# Nanobody mutations at the interface with an XRE family regulator

The target is an XRE family transcriptional regulator from Bacillaceae.

Target sequence: MENTLDLKKDMHNIYIKAKKECNYNASRYLQMISTNESPVTIARKLTISNTPTEGFTKLWEMGRLDLTVEALIYENEEYHKFFTEEELYFIKNKLSKYSYL

Starting nanobody, numbered sequentially rather than by an antibody scheme: QVQLVESGGGLVQAGGSLRLSCAASGSISSPNQQGWYRQAPGKQRELVATIFSSGYTYYADSVKGRFTISRDNAKNTVYLQMNSLKPEDTAVYYCRHVSYIRGGAEEYWGQGTQVTVSS

Predicted complex (target, then binder):
Amino acid sequence: MENTLDLKKDMHNIYIKAKKECNYNASRYLQMISTNESPVTIARKLTISNTPTEGFTKLWEMGRLDLTVEALIYENEEYHKFFTEEELYFIKNKLSKYSYL
Amino acid sequence: QVQLVESGGGLVQAGGSLRLSCAASGSISSPNQQGWYRQAPGKQRELVATIFSSGYTYYADSVKGRFTISRDNAKNTVYLQMNSLKPEDTAVYYCRHVSYIRGGAEEYWGQGTQVTVSS
């Protein structure tokens, strides 16, 4: 079955948690996930880049990498089917580089 | 349970130095990052410095070049060397440990140690 609606819901939930628990209002992220664009496409844009996003960097500094899209994907195997093995390896390496792993 | 105990605070004149220690006891998960926060009266708690399990360090702009975070893994102790202290560094300093476990962040805080910098 398609898990893309669950992914979209989870991506929204980490925005809510970052705002509530870290006092971090990720408004650009909210704008991105509020479009009609596929949540998988948005997640790939956010996670598969050589330069970490501003949001990733802020959460890294705050010790809340658990609220990143990278961690969301890594920790939830049901979403792994939307990504290639190379993309998942890239995400895992980023999380390791920033001491999530 | 992890217990964090800060020490090394006190009263010091501007321009002086202090070294804070944060000893961890009890059952310890390997922390992914360890750091120092501070809170001055009437202000929000702010990040001062972080050391990551990789050895990388981060400093707030207000302390960069003056403060140094370090770690002694054999003693389960994290240090903050504070040099060239200013009155605006006056605050309660808190040690923090973060361990990422199964999609969540487990964080531990010490009780704090007072640092007072007189002009």

All structures and outcomes below come from computational prediction, not from measurement.

## CDR2 and the edges of CDR3

If F52L+R96A is applied to the starting binder, binding is predicted to go down. Binder F52, in CDR2, rests against target W60 and S99, while R96, in CDR3, hydrogen-bonds to the backbone of target M62. The variant gives up both the aromatic ring and the side-chain donor and cannot be placed reliably on the target. Either mutation could be responsible.

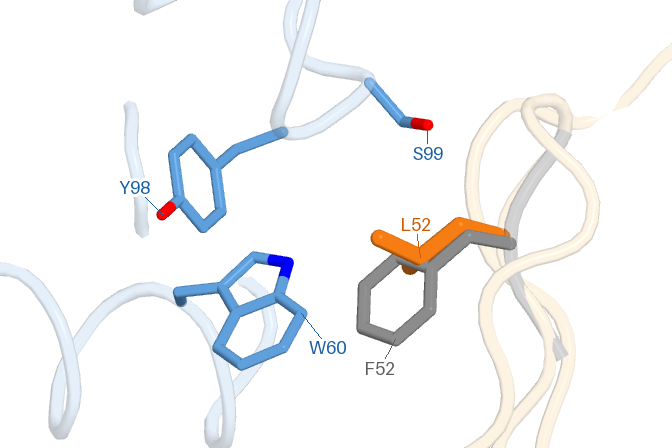
F52L laid onto the earlier pose near target W60, Y98 and S99, with the old side chain in gray, the new one in orange and target residues in blue. The close-ups each come from a single predicted structure, whose polar contacts are dashed; the text counts only contacts that most of the models share.

A105Y appears to impair predicted binding to the target. Binder A105, in CDR3, only grazes target G63, R64 and D66, and with tyrosine there the model finds no dependable binding mode. A bulky ring may be hard to accommodate beside this target loop.

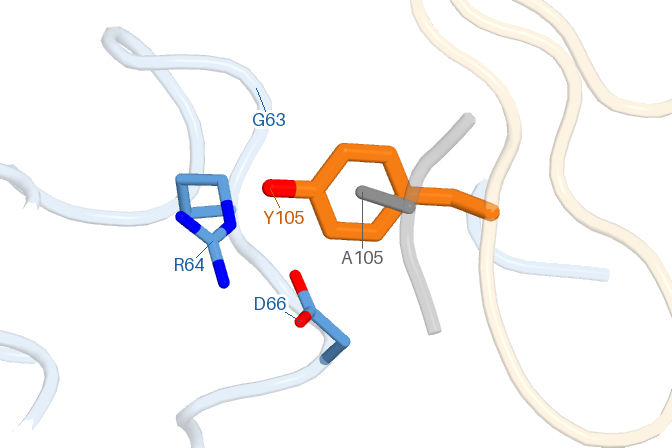
A105Y laid onto the earlier pose, with target G63, R64 and D66.

Following F52K, the modelled complex is less stable. The binder loses the ring that lies against target W60 and S99, and its position becomes uncertain. A long, charged side chain is plausibly costly to bury in this spot.

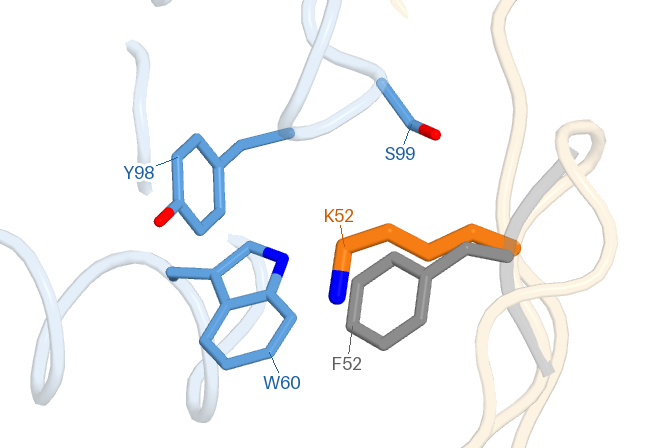
F52K laid onto the earlier pose, with target W60, Y98 and S99.

The G103Q variant is expected to lose affinity. Binder G103, in CDR3, makes only marginal contact with target D66, E75 and Y100, and glutamine leaves the complex poorly defined. The loop may depend on glycine's small size or backbone freedom.

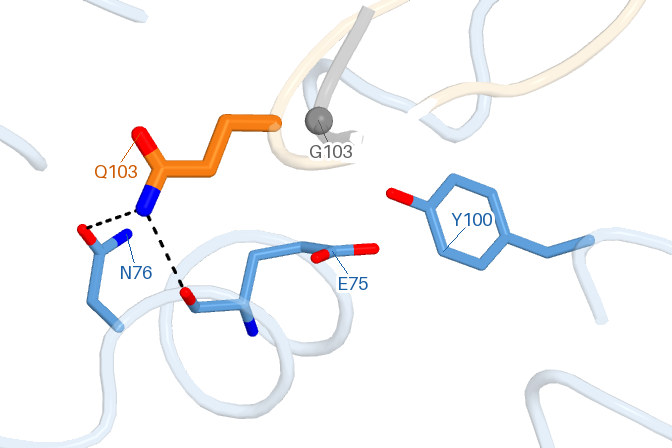
G103Q beside target E75, N76 and Y100.

With G103H, computed binding goes down. Histidine could in principle hydrogen-bond to target D66 or E75, which the glycine skims, but no convincing arrangement emerges. A ring seems to suit this position no better than an amide.

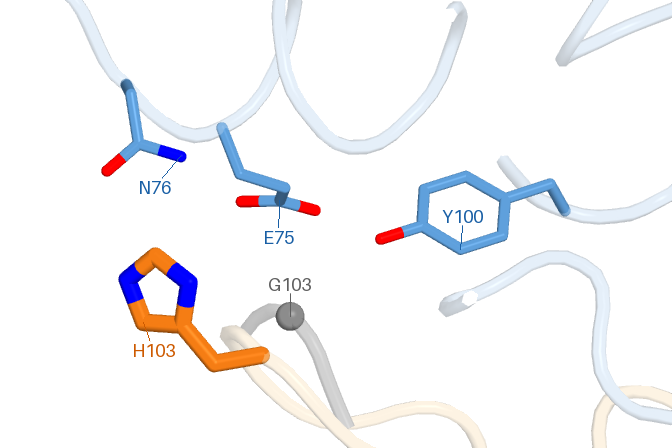
G103H beside target E75, N76 and Y100.

If G103R is introduced, binding is predicted to fall. A positive charge looks complementary to target D66 and E75, yet the binder's placement is again unresolved, consistent with a preference for glycine itself.

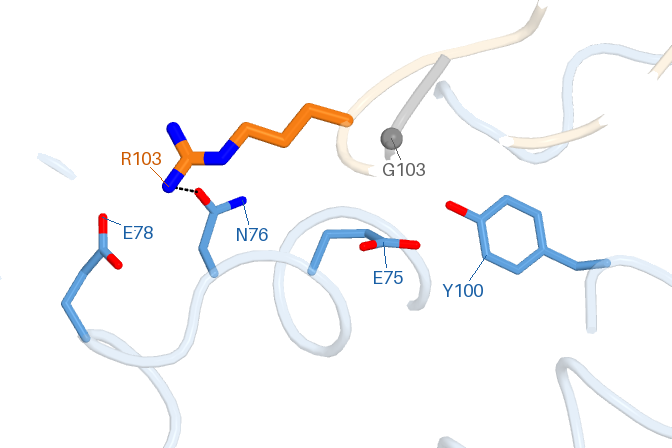
G103R beside target E75, N76, E78 and Y100.

S54A+Y58W appears to weaken binding in the model. In CDR2, binder S54 brushes target S99 and binder Y58 lies against target E61. Removing the serine hydroxyl while enlarging the aromatic ring yields no trustworthy structure, and the two effects cannot be separated. The starting design remains the running best.

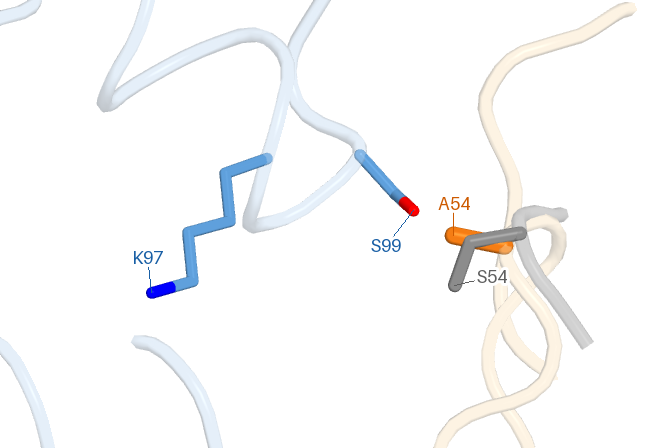
S54A beside target K97 and S99.

Following F52S+Y56M, the complex is predicted to be more stable. Both original CDR2 rings contact target W60, and F52 also meets target S99. Now binder S52 hydrogen-bonds to target S99, and binder M56 settles against target K97 and Y98. Nearby, binder S54 takes over from S53 in bonding to target S99, gaining both backbone and side-chain hydrogen bonds, and binder P31 gains contact with target Y100.

A small hydroxyl and a flexible nonpolar chain may fit this stretch more closely than two rings do, although neither mutation can be credited alone. The pair is carried forward as the running best.

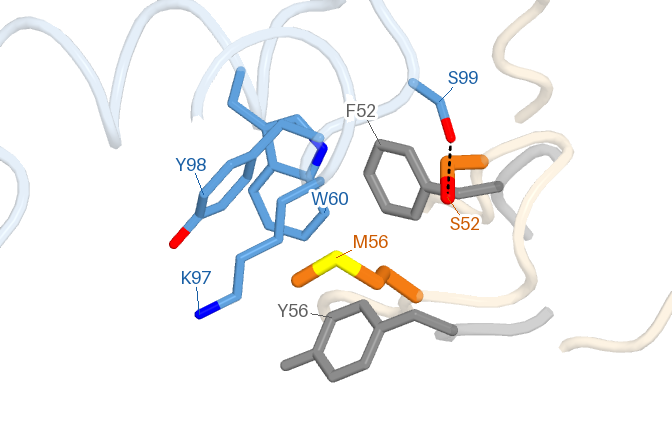
F52S+Y56M with target W60, K97, Y98 and S99.

## Contacts along target W60 to L65

The binder Y100L variant is expected to lose much of its affinity. This CDR3 tyrosine hydrogen-bonds to the backbone of target G63, R64 and L65, and presses against those residues and the target's own Y100. Leucine offers neither a hydroxyl nor a flat ring, which probably explains why no well-defined complex results.

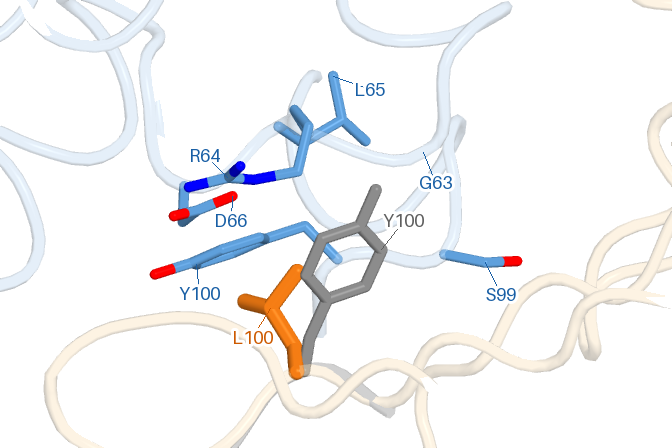
Binder Y100L laid onto the earlier pose, with target G63 to D66, S99 and Y100.

With Y58I+R96T, predicted binding drops sharply. In the running best, binder Y58 covers target W60 and E61, and binder R96 reaches the backbone of target M62. The shorter, branched replacements may be unable to span these distances, but the resulting structure is too uncertain to show which loss matters more.

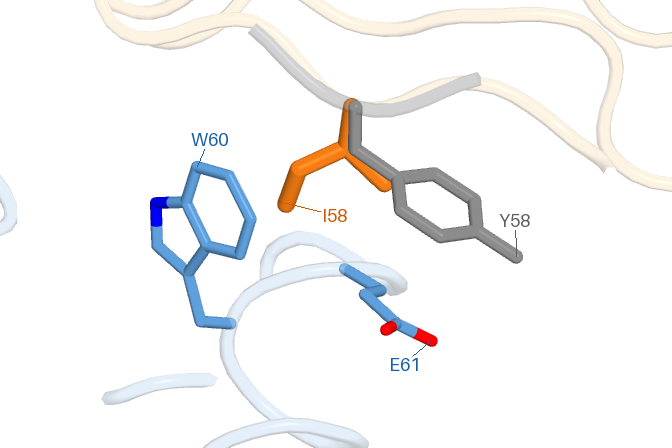
Y58I laid onto the earlier pose, with target W60 and E61.

## CDR1 and CDR2 at the target's C-terminal end

If P31T is applied to the binder, binding is predicted to go up substantially. Binder P31, in CDR1, sits against target S99, Y100 and L101, whereas T31 keeps no consistent contact. The gains lie elsewhere: binder N32 adds a hydrogen bond to the backbone of target S99, and binder S53 recovers its bond to that residue. Lifting proline's backbone constraint may let these polar groups align better. P31T joins F52S+Y56M in the running best.

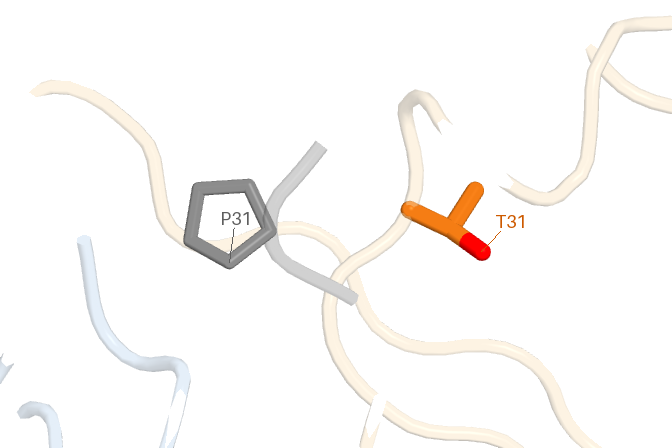
P31T with the old binder laid onto the new pose and no target residue close enough to draw.

M56N appears to impair computed binding. Like methionine, asparagine contacts target W60 and Y98, and it adds a hydrogen bond to the backbone of target K97. Binder T31 now touches target S99 to L101, but binder N32 loses its bond to target S99 and binder T50 loses contact with target E61. A polar amide is probably a poorer partner than methionine for two aromatic rings.

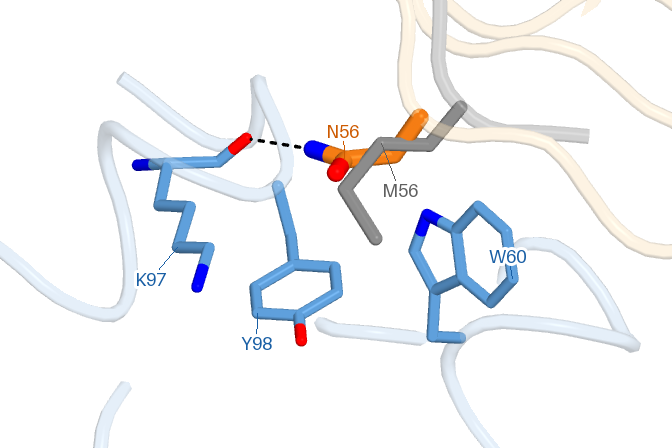
M56N with target W60, K97 and Y98.

Following N32H+G104P, the modelled complex is far less stable. Binder N32 hydrogen-bonds to the backbone of target S99 and Y100, which H32 hardly contacts. In CDR3, position 104 only skims target D66 before and after. Binder Q33 gains a bond to the backbone of target G63, while binder T50 leaves target E61. The missing asparagine bonds are a likely cause, though proline could also strain CDR3.

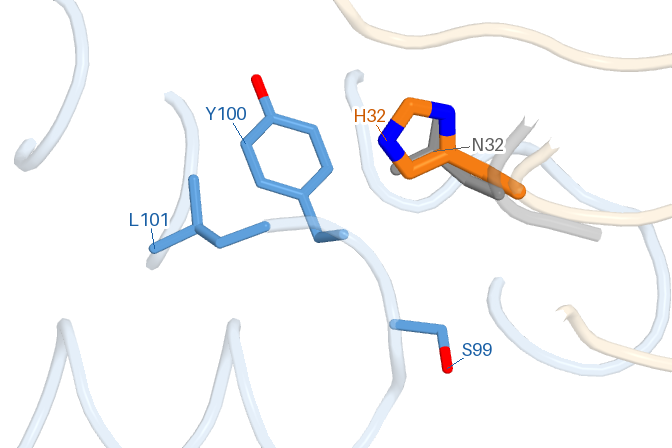
N32H with target S99, Y100 and L101.

## Binder side chains around target W60 and the following loop

The binder Y100I variant is predicted to suffer a large loss of affinity. Isoleucine cannot reproduce the tyrosine's hydrogen bonds to the backbone of target G63, R64 and L65, and the binder finds no clear seat. As with leucine, nonpolar bulk alone seems insufficient.

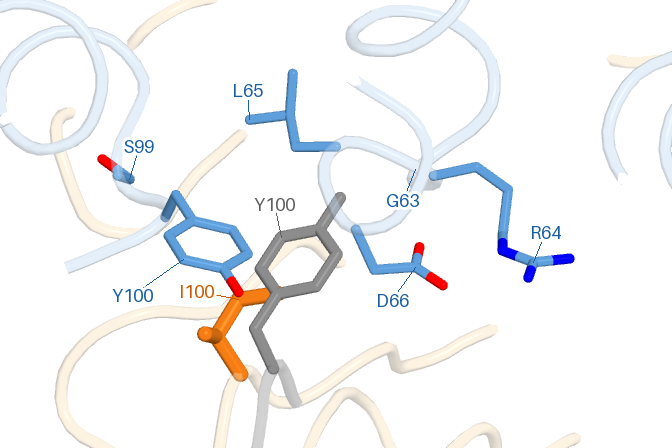
Binder Y100I laid onto the earlier pose, with target G63 to D66, S99 and Y100.

With Y58T, modelled binding goes down. Threonine retains contact with target W60 and E61 and adds a hydrogen bond to E61. Binder M56 and V98 gain contacts with target K97 and G63, respectively, while binder T50 loses its contact with target E61. The additions apparently do not make up for the broad surface of an aromatic ring.

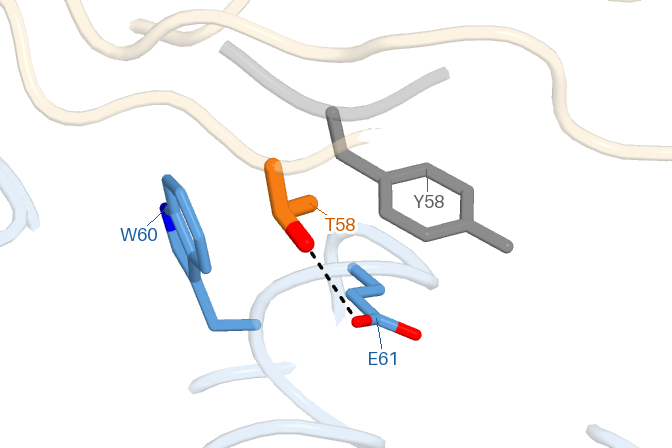
Y58T with target W60 and E61.

If S54R+Y100D is applied to the binder, binding is expected to fall steeply. The mutations replace both a serine bonded to target S99 and the tyrosine bonded to target G63 through L65, and no credible complex remains. Arginine may crowd the first site, and aspartate cannot donate hydrogen bonds to backbone carbonyls at the second, but their separate costs are unknown.

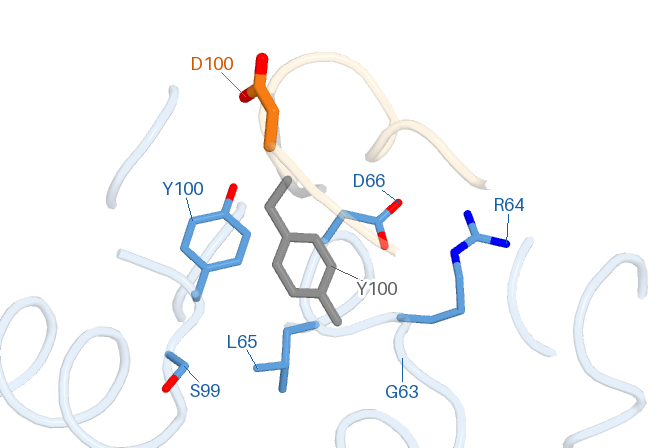
Binder Y100D laid onto the earlier pose, with target G63 to D66, S99 and Y100.

M56V+Y58F appears to have essentially no effect on predicted binding. Binder V56 still meets target W60 and Y98, and binder F58 still meets target W60 and E61. Binder T50 shifts from target E61 to W60, which binder Q33 also now touches, and binder V98 reaches target G63. Nonpolar contact thus seems to matter more here than the sulfur or the hydroxyl. The running best keeps M56 and Y58.

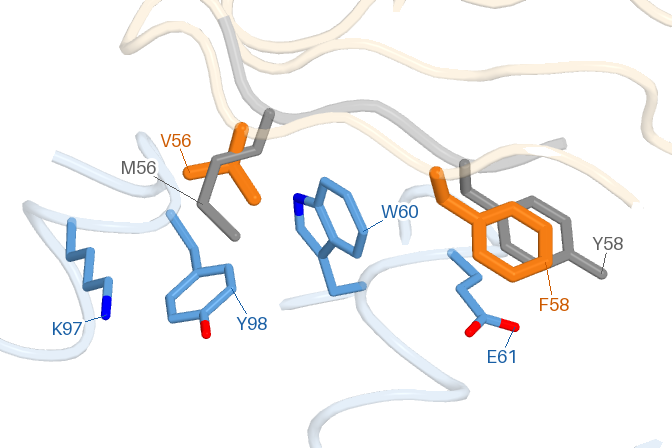
M56V+Y58F with target W60, E61, K97 and Y98.

## CDR3 near target D66 and E75

Following G103R, now made on the P31T+F52S+Y56M background, the computed complex is less stable. Where glycine makes only glancing contacts, arginine lies against target E75 and hydrogen-bonds to target N76. These added contacts do not explain the decline, which may instead reflect a cost to the loop's conformation.

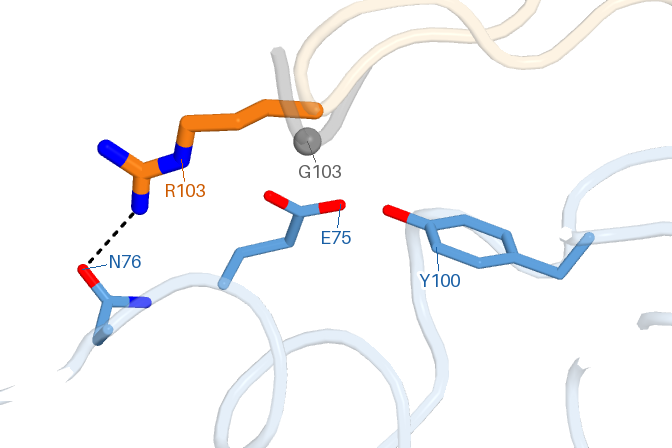
G103R with target E75, N76 and Y100.

The G104R variant is predicted to gain affinity and becomes the running best. Arginine, like the glycine before it, makes only faint contact with target D66, so direct contacts do not account for the gain. Longer-range attraction to the aspartate is possible, but no salt bridge is seen.

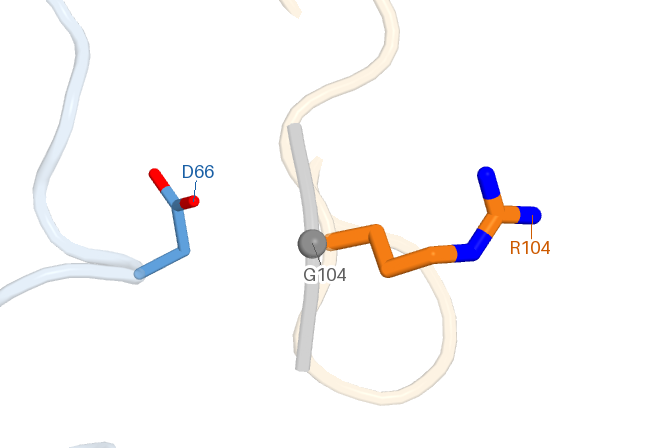
G104R with target D66.

## The interface as a whole

The best design overall carries P31T+F52S+Y56M+G104R. It is predicted to bind far better than the starting nanobody, and its interface is modelled with confidence.

Final sequence: QVQLVESGGGLVQAGGSLRLSCAASGSISSTNQQGWYRQAPGKQRELVATISSSGMTYYADSVKGRFTISRDNAKNTVYLQMNSLKPEDTAVYYCRHVSYIRGRAEEYWGQGTQVTVSS

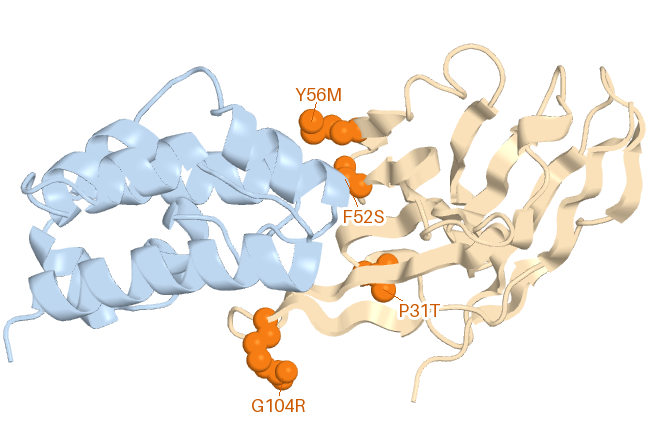
The final complex, with the target in pale blue, the binder in pale orange and side chains that differ from the start as orange spheres.

The predictions favor a binder that hydrogen-bonds to the target's exposed backbone. Tyrosine at binder position 100 does so at target G63 to L65, and asparagine at binder 32 at target S99 and Y100. Binder Q33 and R96 add bonds to the backbone of target W60 and M62, respectively. Support for N32 and R96 is less direct than for the tyrosine, since each is replaced only alongside another mutation.

Around target S99, the favored design uses small hydroxyl side chains at binder positions 52 to 54. Against target W60 and Y98, a nonpolar residue suits binder 56, while tyrosine at binder 58 covers target W60 and E61, with framework L47 also resting on E61. Valine at 56 with phenylalanine at 58 serves about equally well. Threonine at binder 31 and arginine at binder 104 are favored despite making little direct contact.

On the binder, the predictions disfavor aliphatic replacements for Y100, lysine at 52, asparagine at 56, threonine at 58, tyrosine at 105 and every tested replacement for G103. An added hydrogen bond is not enough in itself: variants that gain one at 56, 58 or 103 still lose predicted affinity.